The starting design was a 68-residue minibinder that laid one of its strands alongside a strand of its target, a histidine kinase from Burkholderiales (possibly a single domain of it).

Target sequence: MRDKMLAGDVCNRIVVIAERGLSLVQAAQLMRKRHVGCLVVVDETGAGRLVVGMLTDRDIVTAVIARELDAAVLTVGDVMSRELISALEDDSIKDMLVTMRRKGIRRLPVVTTQGMLVGLVTLDDVLSLMAEQLREMASLVETEALRERRERA

Starting binder sequence: SPSDDGLLFEYILDKNRPLGTLFIRVPPPGTTPPRSAEEVLEEALRFAAERGRPRRARERRELLAEVR

This is the structural model for those sequences.
């Protein structure tokens, strides 16, 4: 039984996706109806869904609405973030947290070494898992301290 | 809701992952209608059970909500 907490083990495997050609209006509707703040943008390939970007509700607000662009004529591909920030299946929880903090993002696609989408990890997920690990480590340290005090009596 | 007459969703189960991954998207225009949502979602639950790995509680709740 594997006890490791790796990105591939902990990621959410129900993922709302979009292709580049999806209209921006439909992307917003998809976010609304699926109650998500972001879409993983993928290209469909014979080997799977290749991650090519991300689109967030903030992207729509700041890049489109604030600039008074017409969302009806824009696509996901026109607005999406092209910086590919992802985790590999074998990345640790700490690796993911460091990446999220460094890049200022709250969601991290998990991919294969070929860039194919496996799942999605959120900051809430990472923080919850880290808190559990910290509680376990603190319990171990406390046990060792109690044993040491008994031996020094 | 059953009366949702807005955006259509397509559900795609990728069985090439050890636990499977379920993707939800707006189907491309002019494409063949997808399998029913219930059909794909039930398959996703069965696939996870056959592998001896229950889905996380949140994922289970999401899948069950989609079927109902």
């Amino acid at each position: 039984m594997r006890d490791k907490m790796l990105a591939g083990d902990v990621c959410n495997r129900i993922v709302v996706i979009a292709e580049r050609g999806l209209s921006l209006v439909q992307a917003a509707q998809l976010m609304r109806k699926r109650h998500v703040g972001c879409l993983v943008v993928v290209d469909e390939t014979g080997a799977g869904r290749l991650v090519v970007g991300m689109l967030t509700d903030r992207d729509i607000v700041t890049a489109v609405i604030a600039r008074e662009l017409d969302a009806a004529v824009l696509t996901v591909g026109d607005v999406m973030s092209r910086e590919l920030i992802s985790a590999l299946e074998d990345d640790s929880i700490k690796d993911m947290l460091v990446t999220m903090r460094r890049k200022g993002i709250r969601r991290l696609p998990v991919v294969t070494t070929q860039g194919m989408l496996v799942g999605l990890v959120t900051l809430d997920d990472v923080l919850s898992l880290m808190a559990e690990q910290l509680r376990e480590m603190a319990s171990l340290v406390e046990t060792e301290a109690l044993r040491e005090r008994r031996e020094r009596a | 809701s059953p009366s949702d007459d807005g955006l259509l969703f397509e559900y795609i189960l990728d069985k090439n992952r050890p636990l499977g991954t379920l993707f939800i998207r707006v189907p491309p225009p002019g494409t063949t209608p997808p399998r029913s949502a219930e059909e794909v979602l039930e398959e996703a639950l069965r696939f996870a059970a056959e592998r001896g790995r229950p889905r996380r509680a949140r994922e289970r709740r999401e899948l069950l909500a989609e079927v109902r």

Every structure and binding effect described here was computed, and none was measured.

In the binder's second strand, L22 and I24 formed backbone hydrogen bonds with target R13, V15 and I17. Binder L7 and F9, in an early loop, rested against the target helix spanning Q26 to R34. The binder's second helix covered target I14 and made salt bridges to target R34 and D125. Each variant was built on the running best, initially this design, and compared with it.

The first variant changed R to E at position 56, in the second helix, where the arginine had bridged to target D125 and hydrogen-bonded to the backbone of target V10. It was predicted to bind far better and became the running best. E56 only grazed target C11 and R13, while binder T21 gained a hydrogen bond to that arginine and binder D4 switched its salt bridge from target K33 to R32. Removing a positive charge near target R13 plausibly eased repulsion.

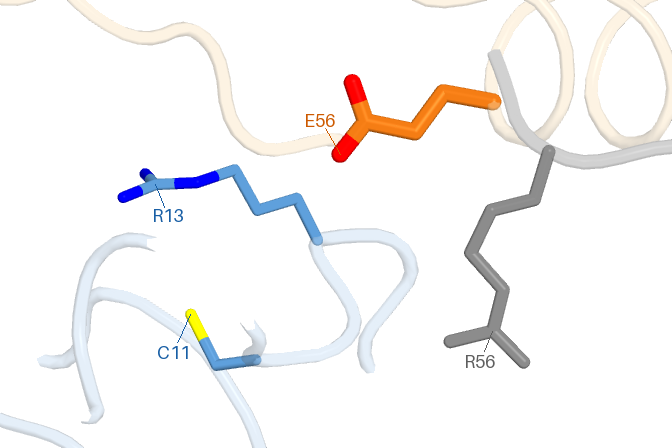
R to E at position 56, with the old binder laid onto the new pose, the old side chain gray, the new one orange, and target C11 and R13 blue. The close-ups each come from a single predicted structure, whose polar contacts are dashed; the text goes by what most predictions agree on, which may be fewer bonds.

Next, I to V at position 24 was paired with L to Y at position 63. Both old side chains had touched target I14, and the isoleucine also met target R34. The pair was predicted to be harmful and was dropped. V24 kept the strand pairing, and Y63 hydrogen-bonded to target R34, which lost its salt bridge to binder E66. The tyrosine may have displaced a better partner for that arginine.

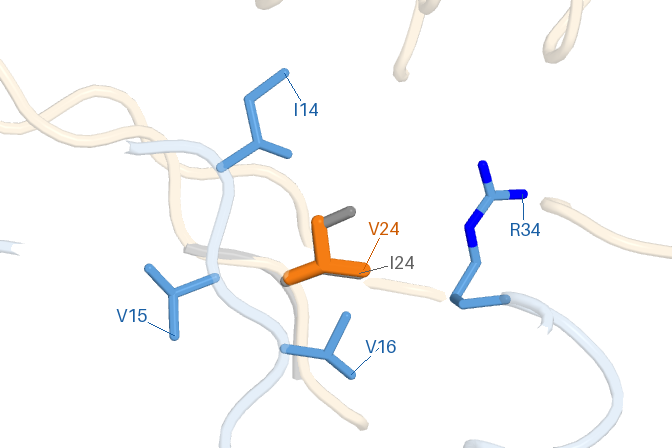
I to V at position 24, with target I14, V15, V16 and R34.

In the first helix, A to F at position 48 replaced a residue with no lasting target contact. This variant was predicted to bind worse. The ring leaned on target R13, while binder T21 lost its hydrogen bond to that residue and binder L63 left target I14. The added bulk probably disturbed existing contacts.

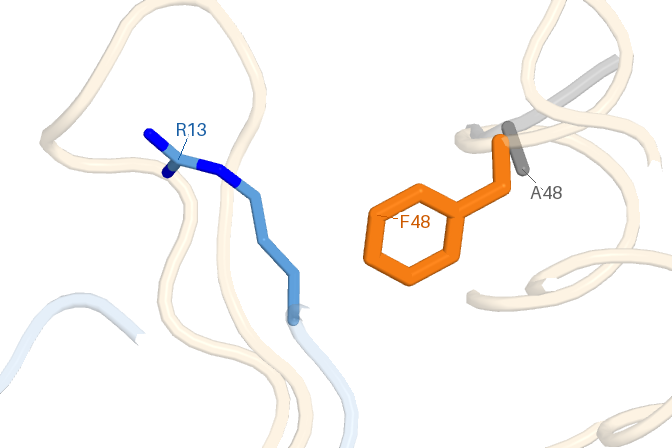
A to F at position 48, with target R13.

Two mutations in the second helix followed, E to D at position 59 and E to P at position 66. The former glutamate had lain against target I14, and the latter had bridged to target R34. Together they were predicted to be harmful. D59 scarcely reached target I14, and the salt bridge disappeared. Proline also tends to disrupt helices, so either mutation could have been responsible.

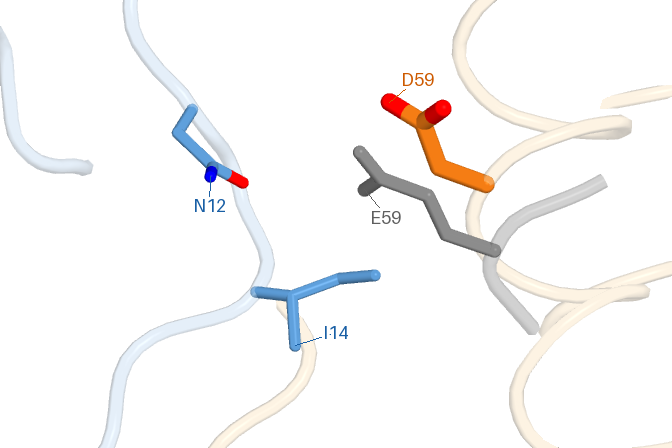
E to D at position 59, with target N12 and I14.

R to E at position 53 reversed a loop charge that had sat near the similarly positive target R13. The mutation was predicted to be harmless but no help, and was not kept. E53 found no steady partner. Target R13 gained a salt bridge to binder E56 and lost its hydrogen bond to binder T21, changes that may have offset each other.

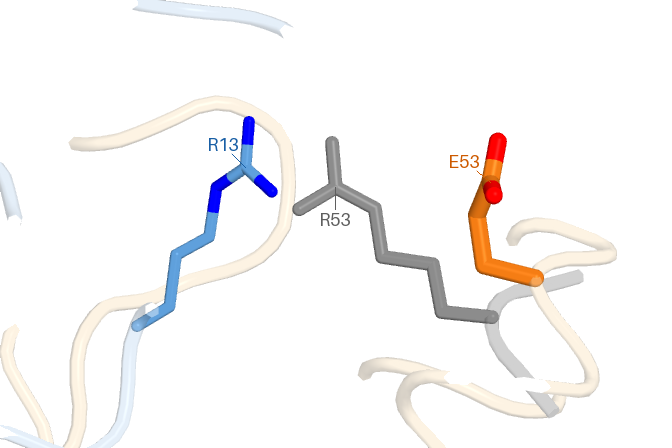
R to E at position 53, with target R13.

Another variant combined I to V at position 12 with F to I at position 23. Binder I12, in the first strand, had brushed target R49, while F23 covered target V15, I17, R49 and L117. Predicted binding was about the same, and the running best stood. I23 retained only target I17 and R49, and binder R25 lost its bridge to target E19, suggesting that neither the ring nor that bridge was essential.

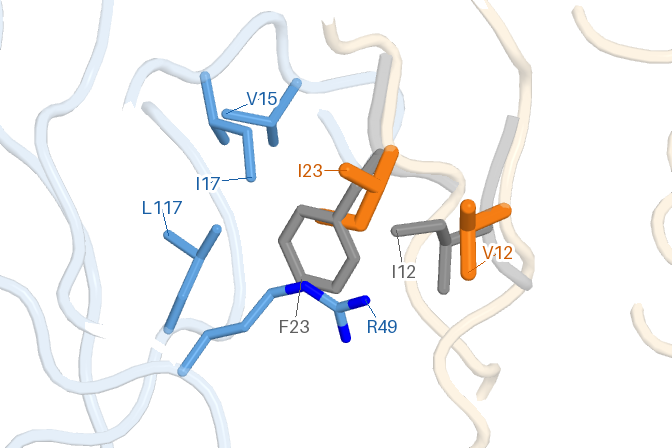
F to I at position 23 and I to V at position 12, with target V15, I17, R49 and L117.

Y to A at position 11 was then tried with I to V at position 24. The tyrosine had made glancing contact with target R34, and the isoleucine lay against target I14 and R34. The variant was predicted to bind worse. A11 lost touch with the target, while V24 preserved the strand pairing. Binder L7 and F9 also came away from target Q26 and L30, respectively, so the tyrosine may have helped position their loop.

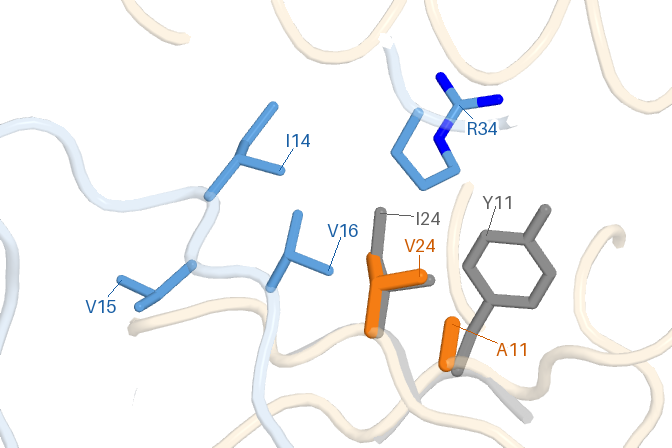
I to V at position 24 and Y to A at position 11, with target I14, V15, V16 and R34.

G to W at position 20 and E to Y at position 59 replaced a loop residue that skimmed target R13 and a helix residue that touched target I14. They were predicted to be harmful. W20 made little contact despite its size, Y59 lay against target N12 instead, and binder L7 slid from target Q26 and Q29 toward K33 and R34. Both variants altering position 59 had loosened its hold on target I14, a possible shared cause that neither isolated.

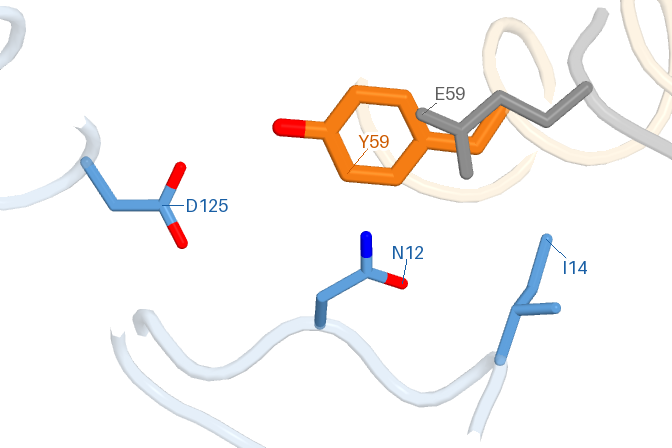
E to Y at position 59, with target N12, I14 and D125.

In the loops, F to L at position 9 came with N to S at position 16. The phenylalanine had contacted target L30, K33 and R34, whereas the asparagine had no regular partner. This variant was predicted to bind better, and both mutations entered the running best. L9 kept target K33 and R34, S16 stayed clear of the target, and binder R53 no longer sat near target R13. Leucine may have fitted the helix more comfortably, but the contacts did not settle the cause.

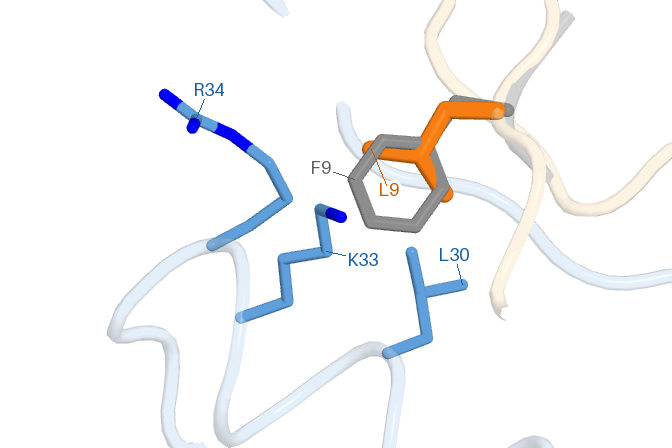
F to L at position 9, with target L30, K33 and R34.

K to Q at position 15 and R to E at position 58 altered a loop and the second helix, at sites with no steady target contact in the running best. They were predicted to make little difference and were left behind. Neither new side chain engaged the target, which probably explained the tolerance.

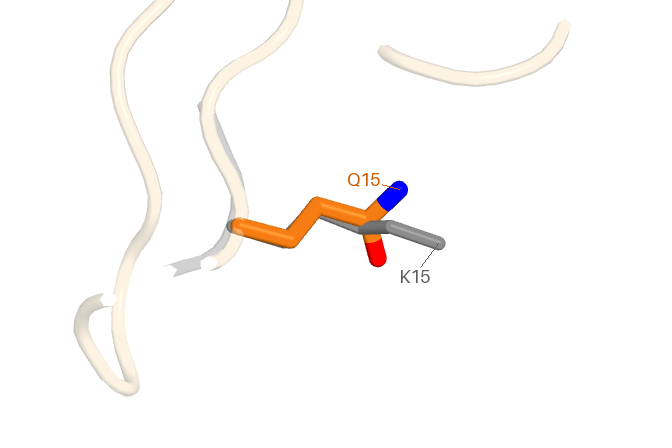
K to Q at position 15, with no target residue near enough to draw.

D to L at position 4 accompanied L to F at position 22. The aspartate had grazed target K33, and the leucine, in the paired strand, pressed against target I14. The result was predicted to bind worse. Both new residues made the same contacts as the old, leaving the loss unexplained. A crowded ring or a missing negative charge near the basic target helix were both possible.

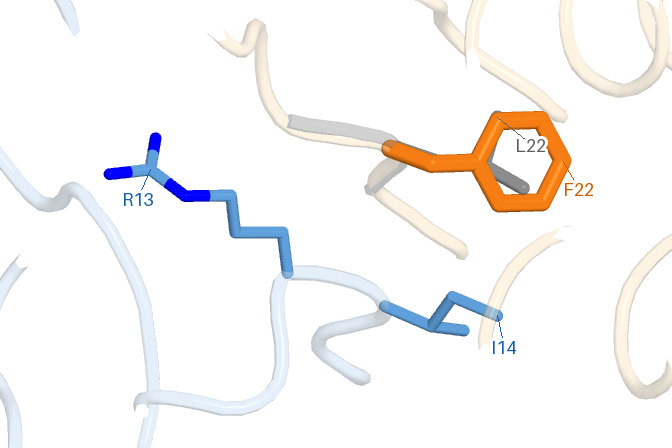
L to F at position 22, with target R13 and I14.

The early loop then received D to E at position 4 and L to I at position 7. Binder D4 had lightly touched target K33, while L7 lay across target Q26, Q29 and L30. These mutations were predicted to be harmless, with no gain to carry forward. E4 brushed target R32, and I7 covered target Q29, L30 and K33. Preserving charge and hydrophobicity was apparently enough.

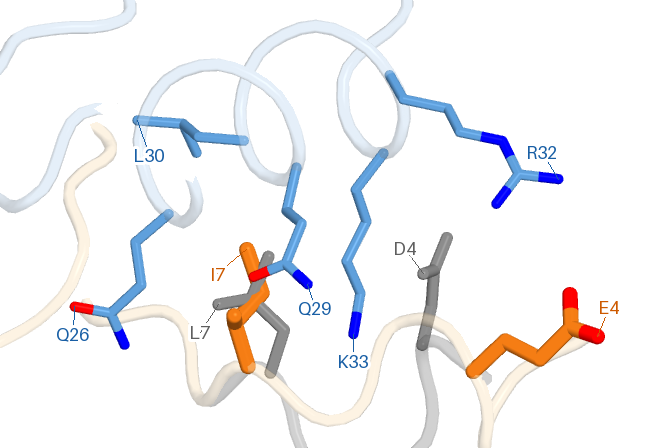
L to I at position 7 and D to E at position 4, with target Q26, Q29, L30, R32 and K33.

I to V at position 24 was now made alone, shortening the side chain that met target I14 and R34. The variant was predicted to bind about as well as the running best, which stayed in place. V24 held the backbone pairing and exchanged target I14 for V16. This pointed to the mutations at positions 63 and 11 as the likelier causes of the earlier losses, although the running best had changed since then.

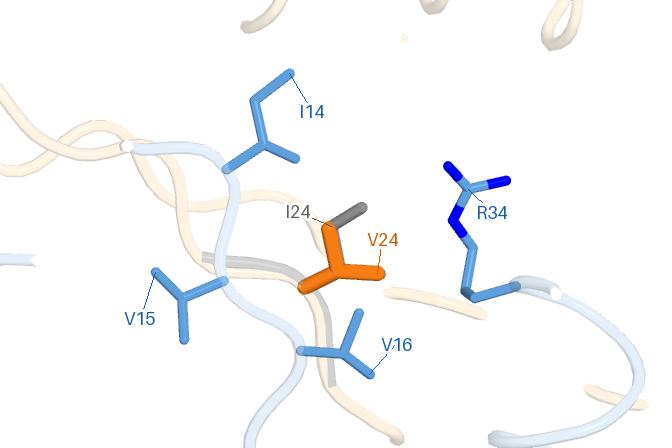
I to V at position 24, with target I14, V15, V16 and R34.

L to F at position 19 enlarged a loop residue that rested on target R13. It was predicted to be neutral and was not adopted. The ring hardly touched that arginine, but the backbone of binder P18 gained a hydrogen bond to it, perhaps compensating.

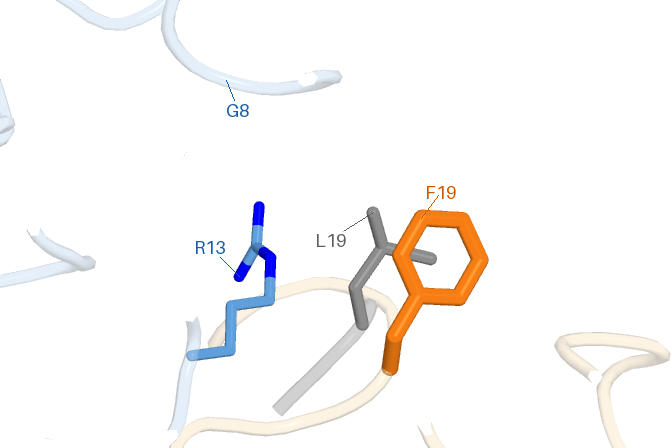
L to F at position 19, with target G8 and R13.

Within the paired strand, T to K at position 21 was combined with F to W at position 23. The threonine had touched target R13 and V118 and hydrogen-bonded to the latter's backbone, while the phenylalanine covered target V15, I17, R49 and L117. The combination was predicted to be harmful. W23 kept all those neighbours, but K21 lost the hydrogen bond and the contact with target R13. A long, positive side chain near that arginine seemed the likelier cause.

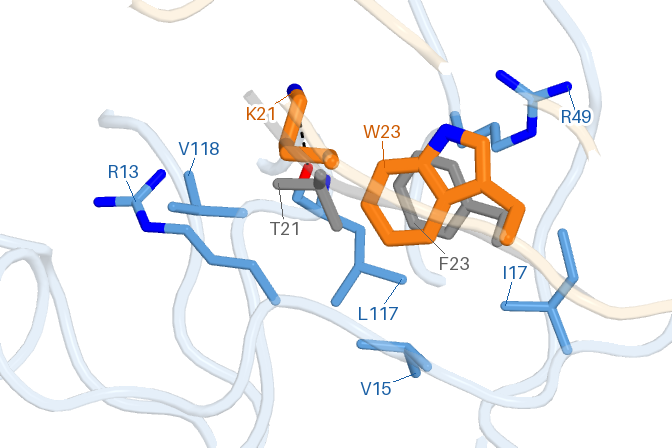
F to W at position 23 and T to K at position 21, with target R13, V15, I17, R49, L117 and V118.

E to D at position 66 shortened the helix residue that bridged to target R34. Predicted binding barely moved, and the glutamate stayed. D66 still formed the salt bridge, suggesting that charge mattered more here than length.

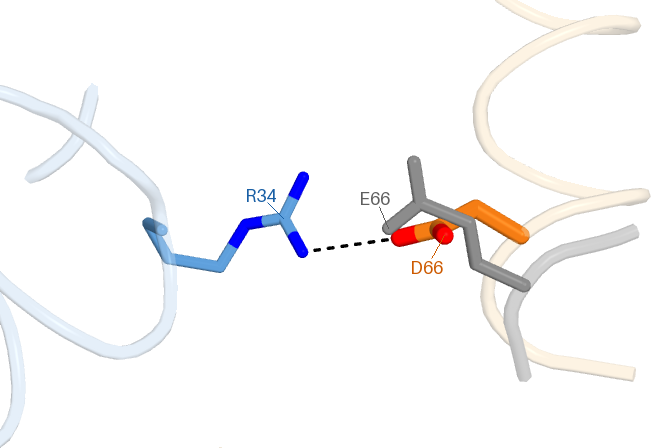
E to D at position 66, with target R34.

R to H at position 17 and V to A at position 26 changed the loops flanking the paired strand. The arginine had bridged to target E89 and touched target T112, and the valine sat against target L22 and L30. The pair was predicted to be harmless but was not retained. H17 hydrogen-bonded to target R13 and E89, which may have balanced the much lighter packing of A26.

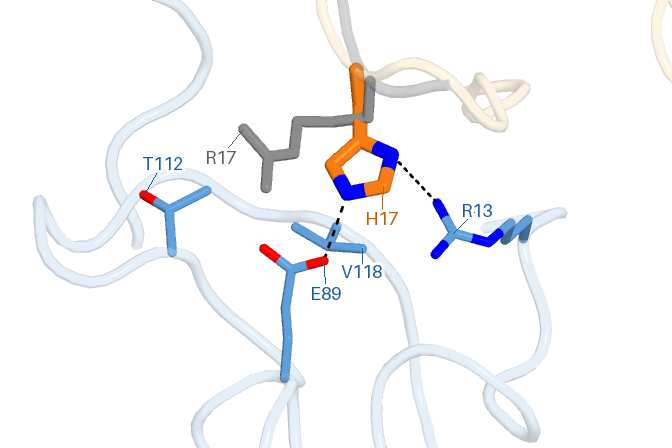
R to H at position 17, with target R13, E89, T112 and V118.

L to R at position 19 and F to E at position 23 put charges where leucine had met target R13 and phenylalanine had covered the patch around target I17 and R49. The variant was predicted to bind about equally well, leaving the running best unchanged. R19 hydrogen-bonded to the backbone of target G8 and D9, though it lay near the positive target R13. E23 lost target V15 but bridged to target R49. New polar contacts plausibly made up for the costs.

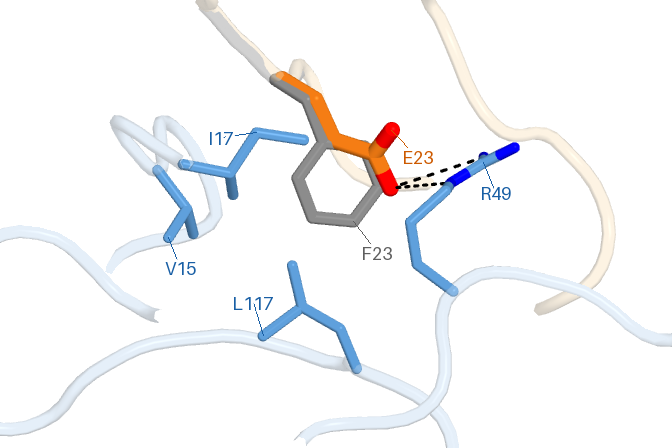
F to E at position 23, with target V15, I17, R49 and L117.

In the second helix, R to Q at position 55 came with R to A at position 60. Binder R55 had hydrogen-bonded to the backbone of target C11, and binder R60 had skimmed target R13 and I14. The mutations were predicted to be helpful, and both were kept. Neither new residue made much contact, but binder E56 gained a hydrogen bond to the backbone of target R13, and binder E59 settled against target I14. Shedding positive charge may have let the helix seat more closely, though the two contributions could not be separated.

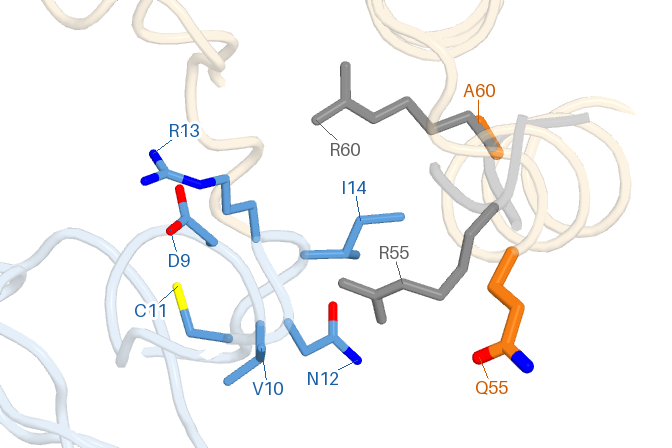
R to Q at position 55 and R to A at position 60, with target D9, V10, C11, N12, R13 and I14.

That variant was the best overall. Carrying L9, S16, Q55, E56 and A60, it was predicted to bind far better than the start, with a confidently modelled interface.

Final binder sequence: SPSDDGLLLEYILDKSRPLGTLFIRVPPPGTTPPRSAEEVLEEALRFAAERGRPQEAREARELLAEVR

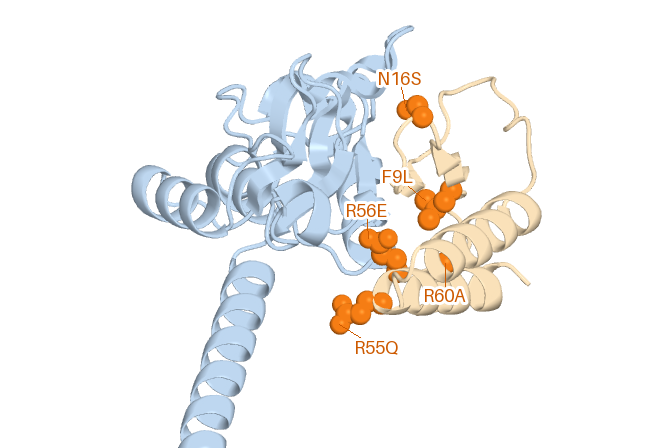
The whole final complex, with the target pale blue, the binder pale orange, and side chains that differ from the start as orange spheres.

For this target, the predictions favored a binder strand paired through positions 22 and 24 with target R13, V15 and I17. Threonine suited position 21, leucine position 22, and either isoleucine or valine position 24. Position 23 was more permissive, accepting phenylalanine, isoleucine or a glutamate that reached target R49. Against the target helix, the predictions favored medium-sized aliphatic residues at binder positions 7 and 9, probably supported by tyrosine at 11, and an acidic residue at 66 facing target R34.

The clearest predicted preference was for less positive charge where the binder's second helix approached target R13 and I14, with glutamate at 56 and 59 and neutral residues at 55 and 60. Charge reversals at 53 and 58 brought no gain, so location mattered. The predictions argued against a large ring at binder position 48 and, less certainly because those mutations came in pairs, against aromatics at 20, 22, 59 and 63, lysine at 21 and proline at 66.